Side-chain substitutions in a minibinder against thiazole synthase

The binder covers a patch of Pseudomonas aeruginosa thiazole synthase made of a helix and its neighbouring loops. The helix displays leucines among charged side chains, while a long, largely polar loop offers both side-chain and backbone groups for hydrogen bonding.

Target sequence: MSQASSTDTPFVIAGRTYGSRLLVGTGKYKDLDETRRAIEASGAEIVTVAVRRTNIGQNPDEPNLLDVIPPDRYTILPNTAGCYDAVEAVRTCRLARELLDGHNLVKLEVLADQKTLFPNVVETLKAAEQLVKDGFDVMVYTSDDPIIARQLAEIGCIAVMPLAGLIGSGLGICNPYNLRIILEEAKVPVLVDAGVGTASDAAIAMELGCEAVLMNTAIAHAKDPVMMAEAMKHAIVAGRLAYLAGRMPRKLYASASSPLDGLID

Starting minibinder, 74 residues: DNFTVSDLFELNPGFGGLDSAEDFYNKIFKSRGYESSYTFEEFKKISFDDFLKEVRKFKKYLKENGKKTFYSKN

In silico complex, binder last:
């Protein structure tokens, strides 16, 4: 409730305003044509790319992902997927910046565990501090611990991206209580990253007051990824509007209307 | 820091569709006519920082010869 407003505010990342509050990944599609069509259908303007596993032009013998998501139409958000410590993540970001001609925007992801892909919050804090000192604009994948989210913002990350559920799980928004605490004290944009499985999950994240949602598996592993991408576009808009409108108070019991008739003259 | 180009490719097999440091050196540098500051045996042993410096020299070479770099934003 403290964050609800009837007037919209711009969605700003690294000094740029975006019309779409949906961020998407490029992995797990059957081919690059499906990737292109799904990303176009999503309306996304920011697309995240796993630097370590993706050809963005360094191998001329393989298809270049940037032909599908050209940088003159999309903001490329290189990420450190697959990194398990701060040193590795920082190296990956430095490599990405070099490959992308000094592009400073990065999604920082440092993992603690192969089965869950939970963030290693200690190593994430170390990496974030070093990256900010090195001039990166850091959007950081983190847990739903409000204390860690605050620390990452204080370090200078430009956005905090708490998980709502395990990466790829599709379980939805598992702990809205913690997300509400993060949102209540947020000093930078908060985006849900992970856990979304379908359109209603994305809408719920936006209704809670998140500035945006990042997803990949929910779209790529849908039976019809292109249709799911379009559904997600609408869900983000609907959730944002509902947040701004402010939901009615929850009531346990029915409320009957008991109008009082006015007297005419 | 002892992290080398060889370590980079050993820890990241299939990095960007490249199978090895040798693939990078041959498919990226030599195939485009770039004469590296290092022989291949030296290249696989250089530090990550020196690797990034070499990539910058390569990108400068590409621009000076009218060739497209890895990334173009217009």
């Amino acid at each position: 409730m403290s964050q609800a407003s009837s007037t919209d505010t711009p969605f700003v990342i690294a000094g740029r305003t975006y019309g779409s509050r949906l961020l998407v990944g490029t992995g797990k599609y059957k081919d690059l044509d499906e990737t292109r069509r799904a990303i176009e259908a999503s309306g996304a303007e920011i697309v995240t790319v796993a630097v370590r596993r993706t050809n963005i032009g360094q191998n001329p013998d393989e298809p270049n992902l940037l032909d599908v998501i050209p940088p003159d139409r999309y903001t490329i958000l290189p990420n450190t997927a697959g990194c398990y410590d701060a040193v590795e993540a920082v190296r990956t970001c430095r490599l990405a910046r070099e490959l992308l001609d000094g592009h400073n925007l990065v999604k920082l992801e440092v993992l603690a565990d192969q089965k869950t892909l939970f963030p290693n919050v200690v190593e994430t804090l170390k990496a974030a501090e070093q990256l900010v000192k090195d001039g990166f604009d850091v959007m950081v994948y983190t847990s739903d611990d409000p204390i860690i989210a605050r620390q990452l913002a204080e370090i200078g990350c430009i956005a905090v991206m708490p998980l709502a559920g395990l990466i790829g799980s599709g379980l939805g928004i598992c702990n809205p209580y913690n997300l509400r605490i993060i949102l209540e004290e947020a000093k930078v944009p908060v985006l849900v990253d992970a856990g979304v499985g379908t359109a209603s999950d994305a809408a719920i994240a936006m209704e809670l007051g998140c500035e945006a949602v990042l997803m990949n598996t929910a779209i790529a592993h849908a039976k019809d990824p292109v249709m799911m991408a379009e559904a997600m576009k609408h869900a983000i808009v609907a959730g944002r509007l509902a947040y701004l409108a402010g939901r009615m108070p929850r009531k346990l019991y029915a409320s009957a209307s008991s109008p009082l008739d006015g007297l005419i003259d | 820091d002892n992290f080398t180009v060889s370590d980079l490719f050993e820890l990241n097999p299939g990095f960007g569709g490249l199978d090895s440091a040798e693939d990078f050196y041959n498919k990226i540098f030599k195939s485009r006519g770039y004469e590296s500051s290092y022989t291949f045996e030296e290249f696989k042993k250089i530090s990550f920082d020196d690797f990034l410096k070499e990539v910058r020299k390569f990108k400068k070479y590409l621009k000076e010869n009218g060739k497209k770099t890895f990334y173009s934003k217009n």

All structures here are computed, and every statement about binding rests on a prediction, not a measurement. Each mutant is made from and compared with the current lead, which at first is the starting design.

1. I28T is predicted to bind far more tightly. In the binder's second helix, Ile28 rests against target Gln58 and Pro60. Threonine gives up the proline contact but stays against Gln58 and hydrogen bonds to its backbone. Among other shifts, binder Arg32 gains a hydrogen bond to the backbone of target Gly57. A branched side chain with a hydroxyl probably suits this polar loop better than a purely hydrocarbon one. This mutant becomes the current lead.

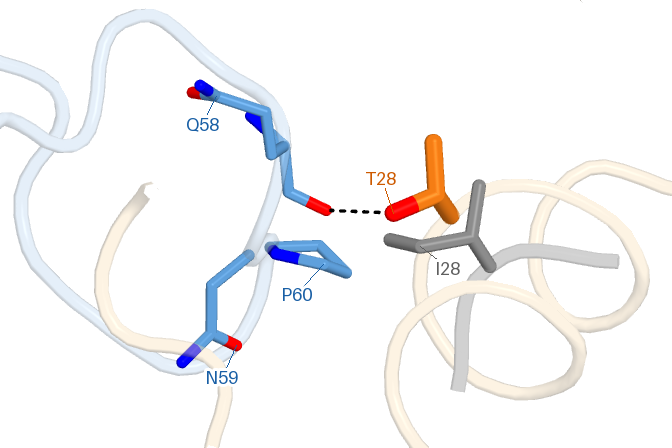
I28T beside target Gln58, Asn59 and Pro60, with the old side chain in gray, the new one in orange and target residues in blue. These views use one predicted model apiece and draw its polar contacts as dashes; the text follows the consensus of the predictions, so the two can differ.

2. With L52Y, predicted affinity is much lower. Leu52, in the binder's fourth helix, lies against target Arg94, Leu95 and Glu98, and tyrosine meets the same residues. The contacts alone do not explain so large a loss, though the bulkier ring may fit poorly between the helices. Leucine is retained.

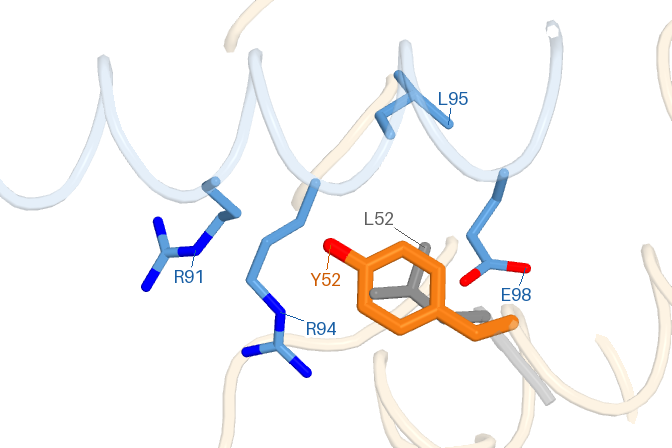
L52Y with target Arg91, Arg94, Leu95 and Glu98.

3. K73S is predicted to be neutral. Binder Lys73, near the end of the chain, sits close to the like charge of target Arg16, whereas serine only grazes target Asp101. Any repulsion relieved is apparently minor, and the current lead stands.

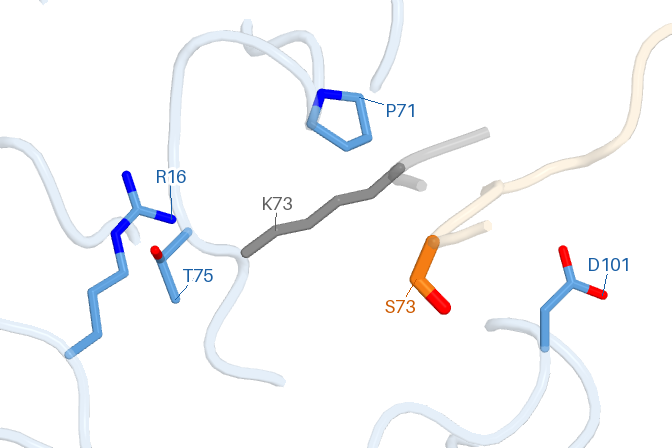
K73S with target Arg16, Pro71, Thr75 and Asp101.

4. When K27E and Y71F are combined, the modelled interface deteriorates. Binder Lys27 forms a salt bridge with target Asp61, and glutamate replaces that attraction with neighbouring negative charges. Binder Phe71 keeps the tyrosine's contacts with target Pro71, Leu100 and His103, exchanging Asp101 for Ile76. Charge reversal is a plausible cause, but the missing hydroxyl may also matter. Neither substitution is kept.

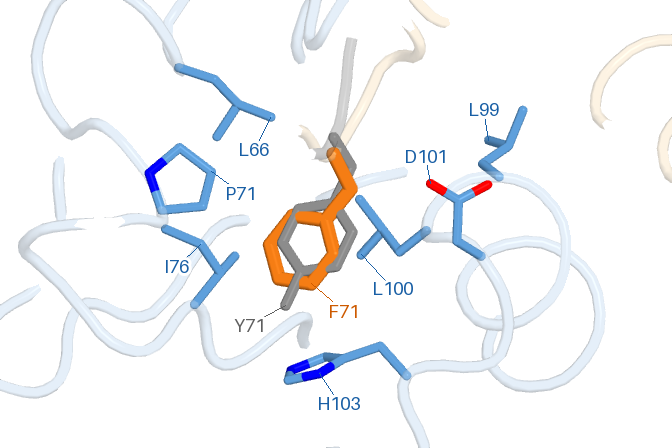
Y71F among target residues including Pro71, Ile76, Leu100, Asp101 and His103.

5. F51I leaves predicted affinity about the same. Phe51, in the binder's fourth helix, leans on target Leu95, which isoleucine scarcely reaches. New contacts elsewhere, including binder Val55 against target Leu99, may compensate. The current lead keeps phenylalanine.

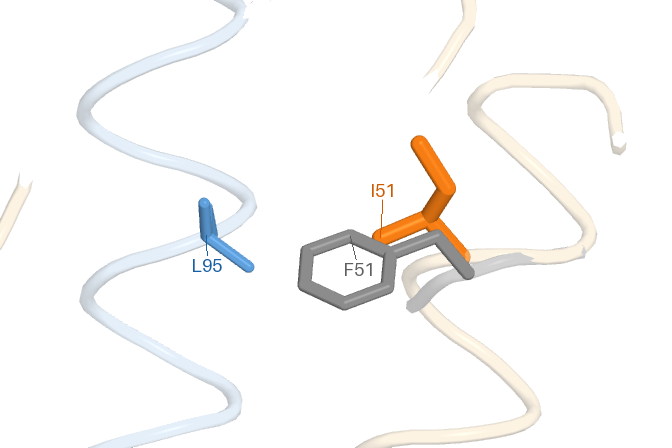
F51I beside target Leu95.

6. The pair F3Q and F15Q is predicted to diminish binding. Binder Gln3 preserves the contact with target Arg91 and adds a hydrogen bond to it. Binder Phe15, in a loop, covers target Arg52 and Leu95, but glutamine there finds no lasting partner. Losing that nonpolar cover could explain the result, although the two effects cannot be separated. Both phenylalanines stay.

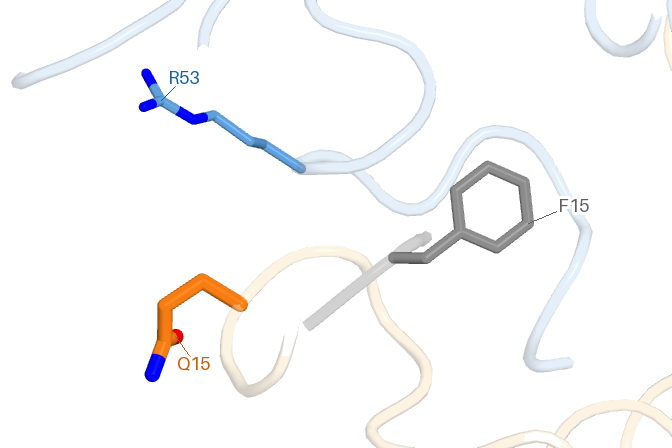
F15Q near target Arg53, with the earlier binder superimposed on the mutant's pose.

7. K73R makes no appreciable difference to predicted binding. Arginine, like lysine, places a positive charge near target Arg16. Together with the serine result, this suggests that charge at binder position 73 counts for little. The substitution is not adopted.

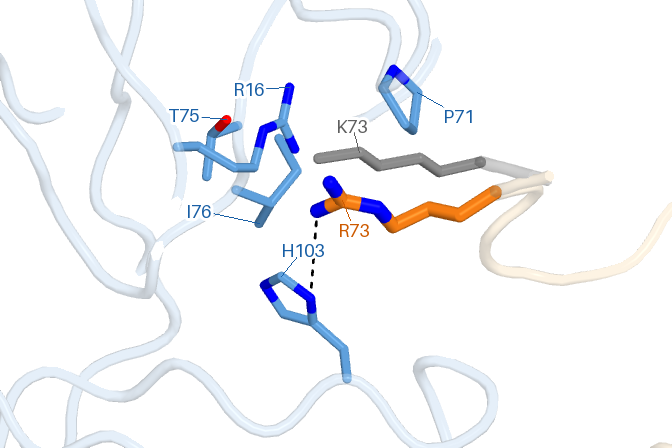
K73R with target Arg16, Pro71, Thr75, Ile76 and His103.

8. L18N is predicted to be strongly deleterious. Leu18, in a binder loop, nestles against target Gln58 and Asn59, while asparagine makes only glancing contact with them. The salt bridge from binder Lys27 to target Asp61 also disappears. Even polar residues offer surface for packing, and leucine probably uses it to hold the two loops together. It remains in the current lead.

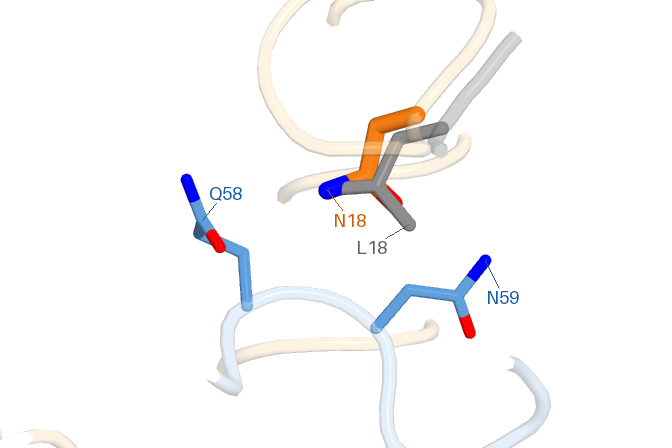
L18N beside target Gln58 and Asn59.

9. The F70Y mutant is predicted to bind about as tightly as the current lead. Phe70, in the binder's last loop, contacts target Ile56, Gly57 and Leu99. Tyrosine preserves these contacts and adds a hydrogen bond to the backbone of target Gln58. That bond may only repay the cost of taking the hydroxyl out of water. Phenylalanine is kept.

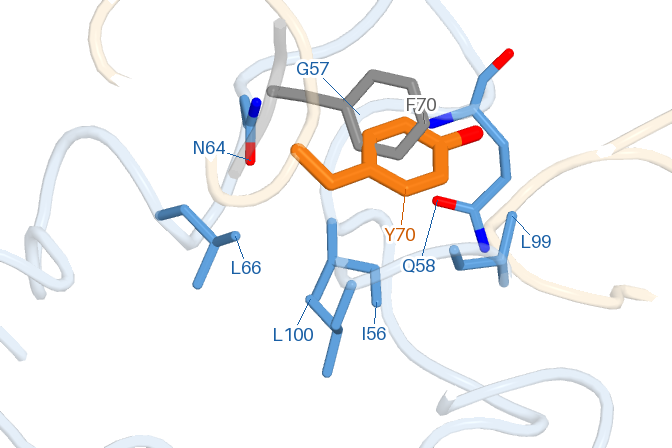
F70Y among target residues including Ile56, Gly57, Gln58 and Leu99.

10. A mutant carrying L52K and K63N is predicted to bind far more weakly. Beforehand, binder Leu52 is seated against target Arg94, Leu95 and Glu98, and binder Lys63 just brushes target Asp101. The mutant cannot be placed reliably on the target, so its contacts are unknown. A positive charge beside target Leu95 and Arg94 could be disruptive, but K63N may contribute too. Both are discarded.

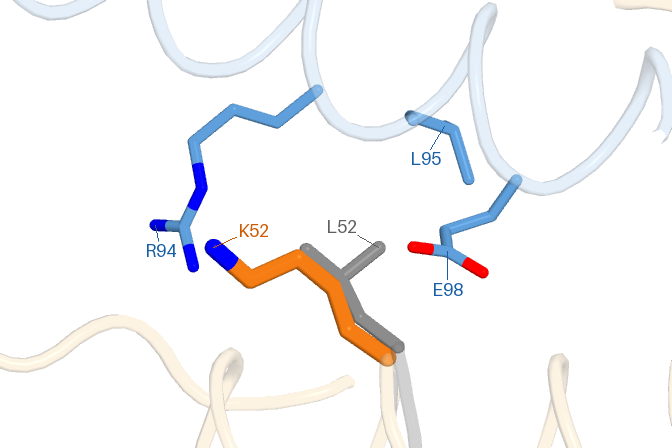
L52K with target Arg94, Leu95 and Glu98, the mutant being superimposed on the earlier design's pose.

11. Predicted affinity is lower with F3K and D49A. Binder Lys3 still lies along target Arg91, but sets a positive charge where an aromatic ring was. In the binder's fourth helix, alanine removes the salt bridge from Asp49 to target Arg94. Both changes make the binder more positive opposite these arginines, which may account for the loss. Neither goes forward.

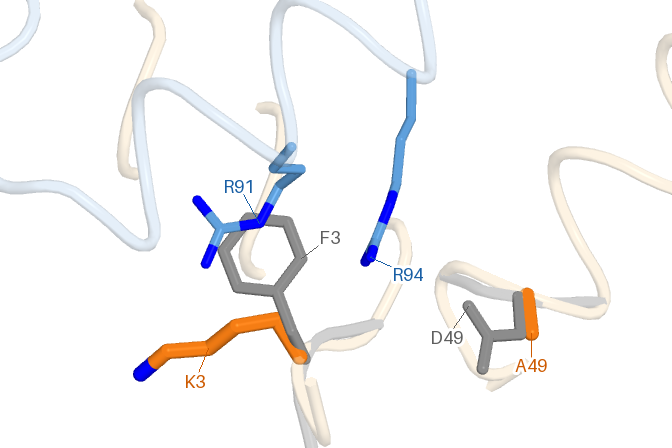
F3K and D49A with target Arg91 and Arg94.

12. Together, L11K and K59T are predicted to boost binding. The backbone of binder Leu11 hydrogen bonds to target Arg52, whereas Lys11 makes only slight contact in this model. Binder Thr59 rests against target Asp101, giving up the lysine's salt bridge to it and a hydrogen bond to the backbone of target Leu99. Binder Lys63 takes over the salt bridge, while binder Val55 and Arg56 settle against target Leu99 and Glu98, respectively. The shorter threonine may let the helices fit more closely, but neither substitution is tested alone. Both enter the current lead.

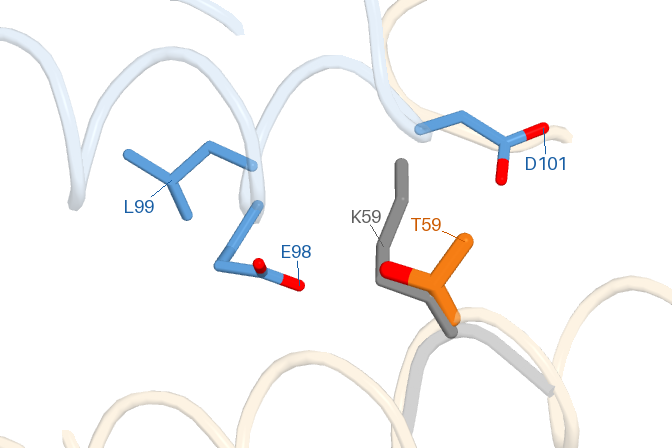
K59T beside target Glu98, Leu99 and Asp101.

13. The modelled interface improves with L8F. From the binder's first helix, Leu8 hardly reaches target Leu95, while phenylalanine makes full contact. Binder Val55 also meets that leucine, and binder Phe15 gains target Val51. The larger ring appears to fill spare room in a hydrophobic cluster. This mutant becomes the current lead.

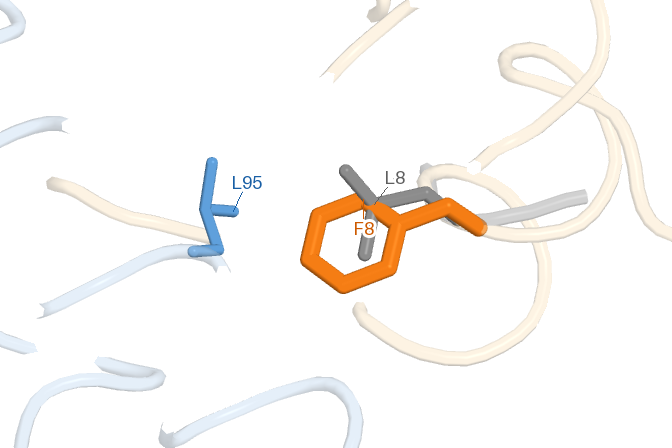
L8F beside target Leu95.

14. Combining R56L with F70G is predicted to be deleterious. Leucine cannot reproduce the salt bridge from binder Arg56 to target Glu98. Glycine removes the ring that lay against target Ile56, Gly57, Gln58 and Leu99, and may also loosen the binder's loop. Either loss could lower predicted affinity, and the current lead is unchanged.

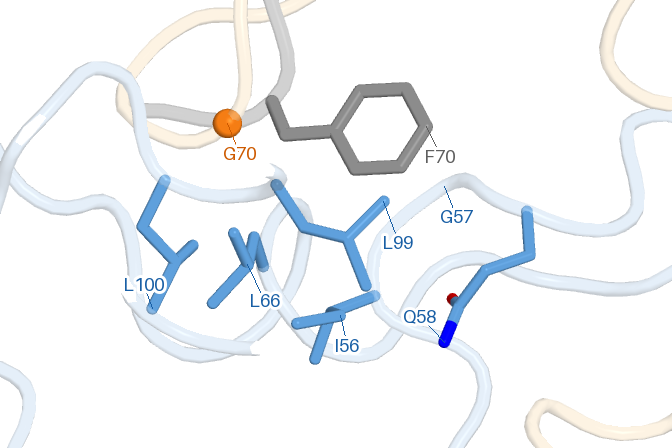
F70G among target residues including Ile56, Gly57, Gln58 and Leu99.

15. G17L leaves the modelled interface about as favorable as before. The backbone of this binder loop residue hydrogen bonds to target Asn59 in both versions. Leucine adds contact with target Asn55 and Glu62, but the backbone hydrogen bond between binder Gly16 and target Arg52 is lost, as is the contact of binder Val55 with target Leu95. Gains and losses may cancel, and glycine stays.

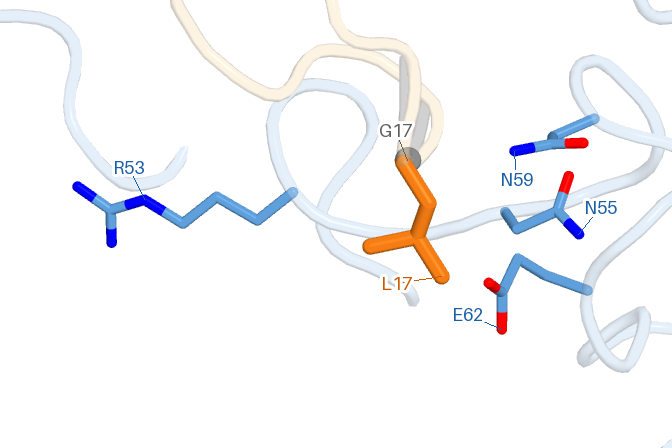
G17L with target Arg53, Asn55, Asn59 and Glu62.

16. With F8V and Y71T, the binder is predicted to bind more weakly. Binder Val8 falls short of target Leu95. Binder Thr71 retains target Leu100 but loses the tyrosine's contacts with target Pro71, Ile76 and His103. Both small side chains probably leave surface uncovered, though their shares of the loss are unknown. The aromatic residues are retained.

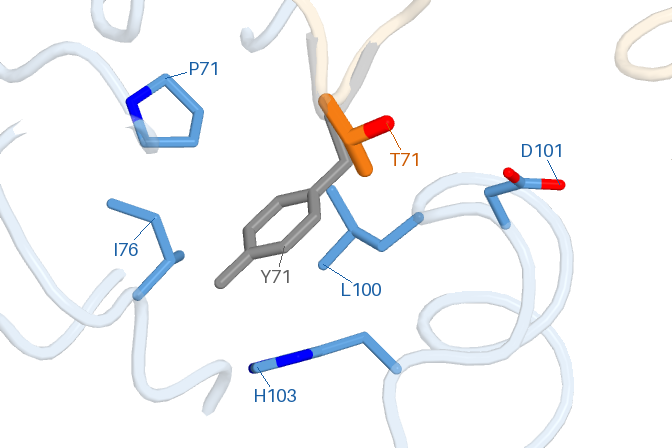
Y71T with target Pro71, Ile76, Leu100, Asp101 and His103.

17. F15Q paired with Y71F lowers predicted affinity. Binder Phe15 spans target Val51, Arg52 and Leu95, whereas glutamine merely skims Arg52. Binder Phe71 contacts the same target residues as tyrosine. The contacts point toward position 15, but neither substitution has been examined alone, so this remains an inference. The mutant is set aside.

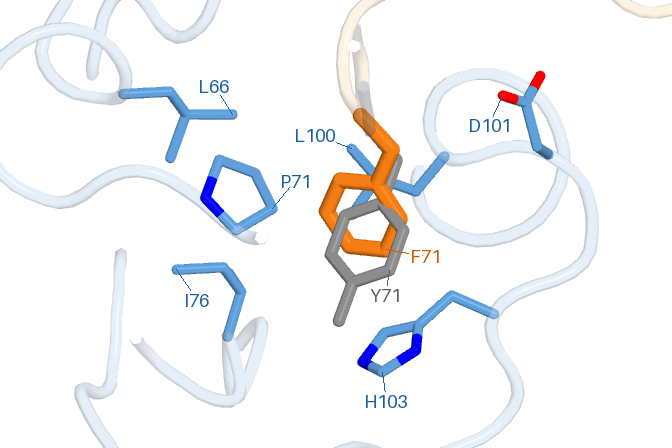
Y71F with target Leu66, Pro71, Ile76, Leu100, Asp101 and His103.

18. N2D is predicted to have essentially no effect. Neither asparagine nor aspartate at binder position 2 makes persistent contact with the target, which fits the outcome. Binder Val55 loses its contact with target Leu95 without evident cost. The substitution is not kept.

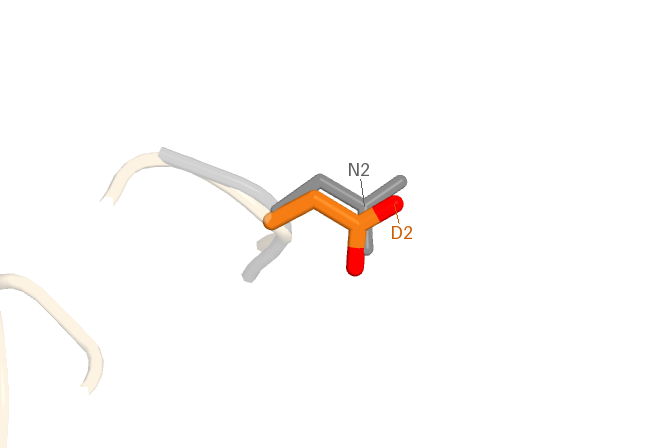
N2D in the binder, with no target residue close enough to be drawn.

The best design overall is mutant 13, which carries L8F, L11K, I28T and K59T. It is predicted to bind far more tightly than the starting design, and its interface is modelled with confidence.

Final sequence: DNFTVSDFFEKNPGFGGLDSAEDFYNKTFKSRGYESSYTFEEFKKISFDDFLKEVRKFTKYLKENGKKTFYSKN

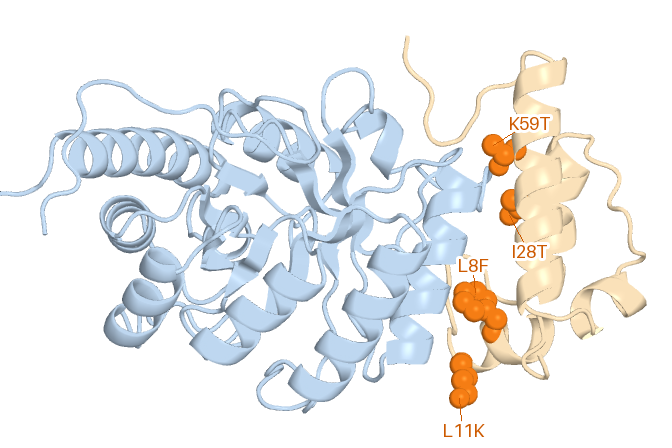
The final complex, with the target in pale blue, the binder in pale orange and the side chains that differ from the start as orange spheres.

Against this target, the predictions favor a well-fitted hydrophobic cluster around target Leu95, supplied by binder Phe8, Phe15, Phe51, Leu52 and Val55. Size must suit the position: phenylalanine is preferred to leucine at 8, leucine is much preferred to tyrosine at 52, and 51 tolerates isoleucine. Aromatic rings at binder positions 70 and 71 extend the cover to target Leu99 and Leu100.

Along the target loop around Gln58 and Asn59, the models favor leucine at binder position 18 for packing and threonine at 28 for a hydrogen bond to the target backbone. Around these contacts, the favored design pairs opposite charges: binder Lys27 with target Asp61, binder Arg56 with target Glu98, and binder Lys63 with target Asp101. Binder Lys11 and Thr59 are supported only as a pair, while positions 2, 17 and 73 are indifferent to the substitutions tried.

The predictions argue most directly against asparagine at binder position 18 and tyrosine at 52. On the less certain evidence of double mutants, they also discourage lysine at 52, removing the rings at 3, 15, 70 or 71, and breaking the salt bridges made from 27, 49 or 56.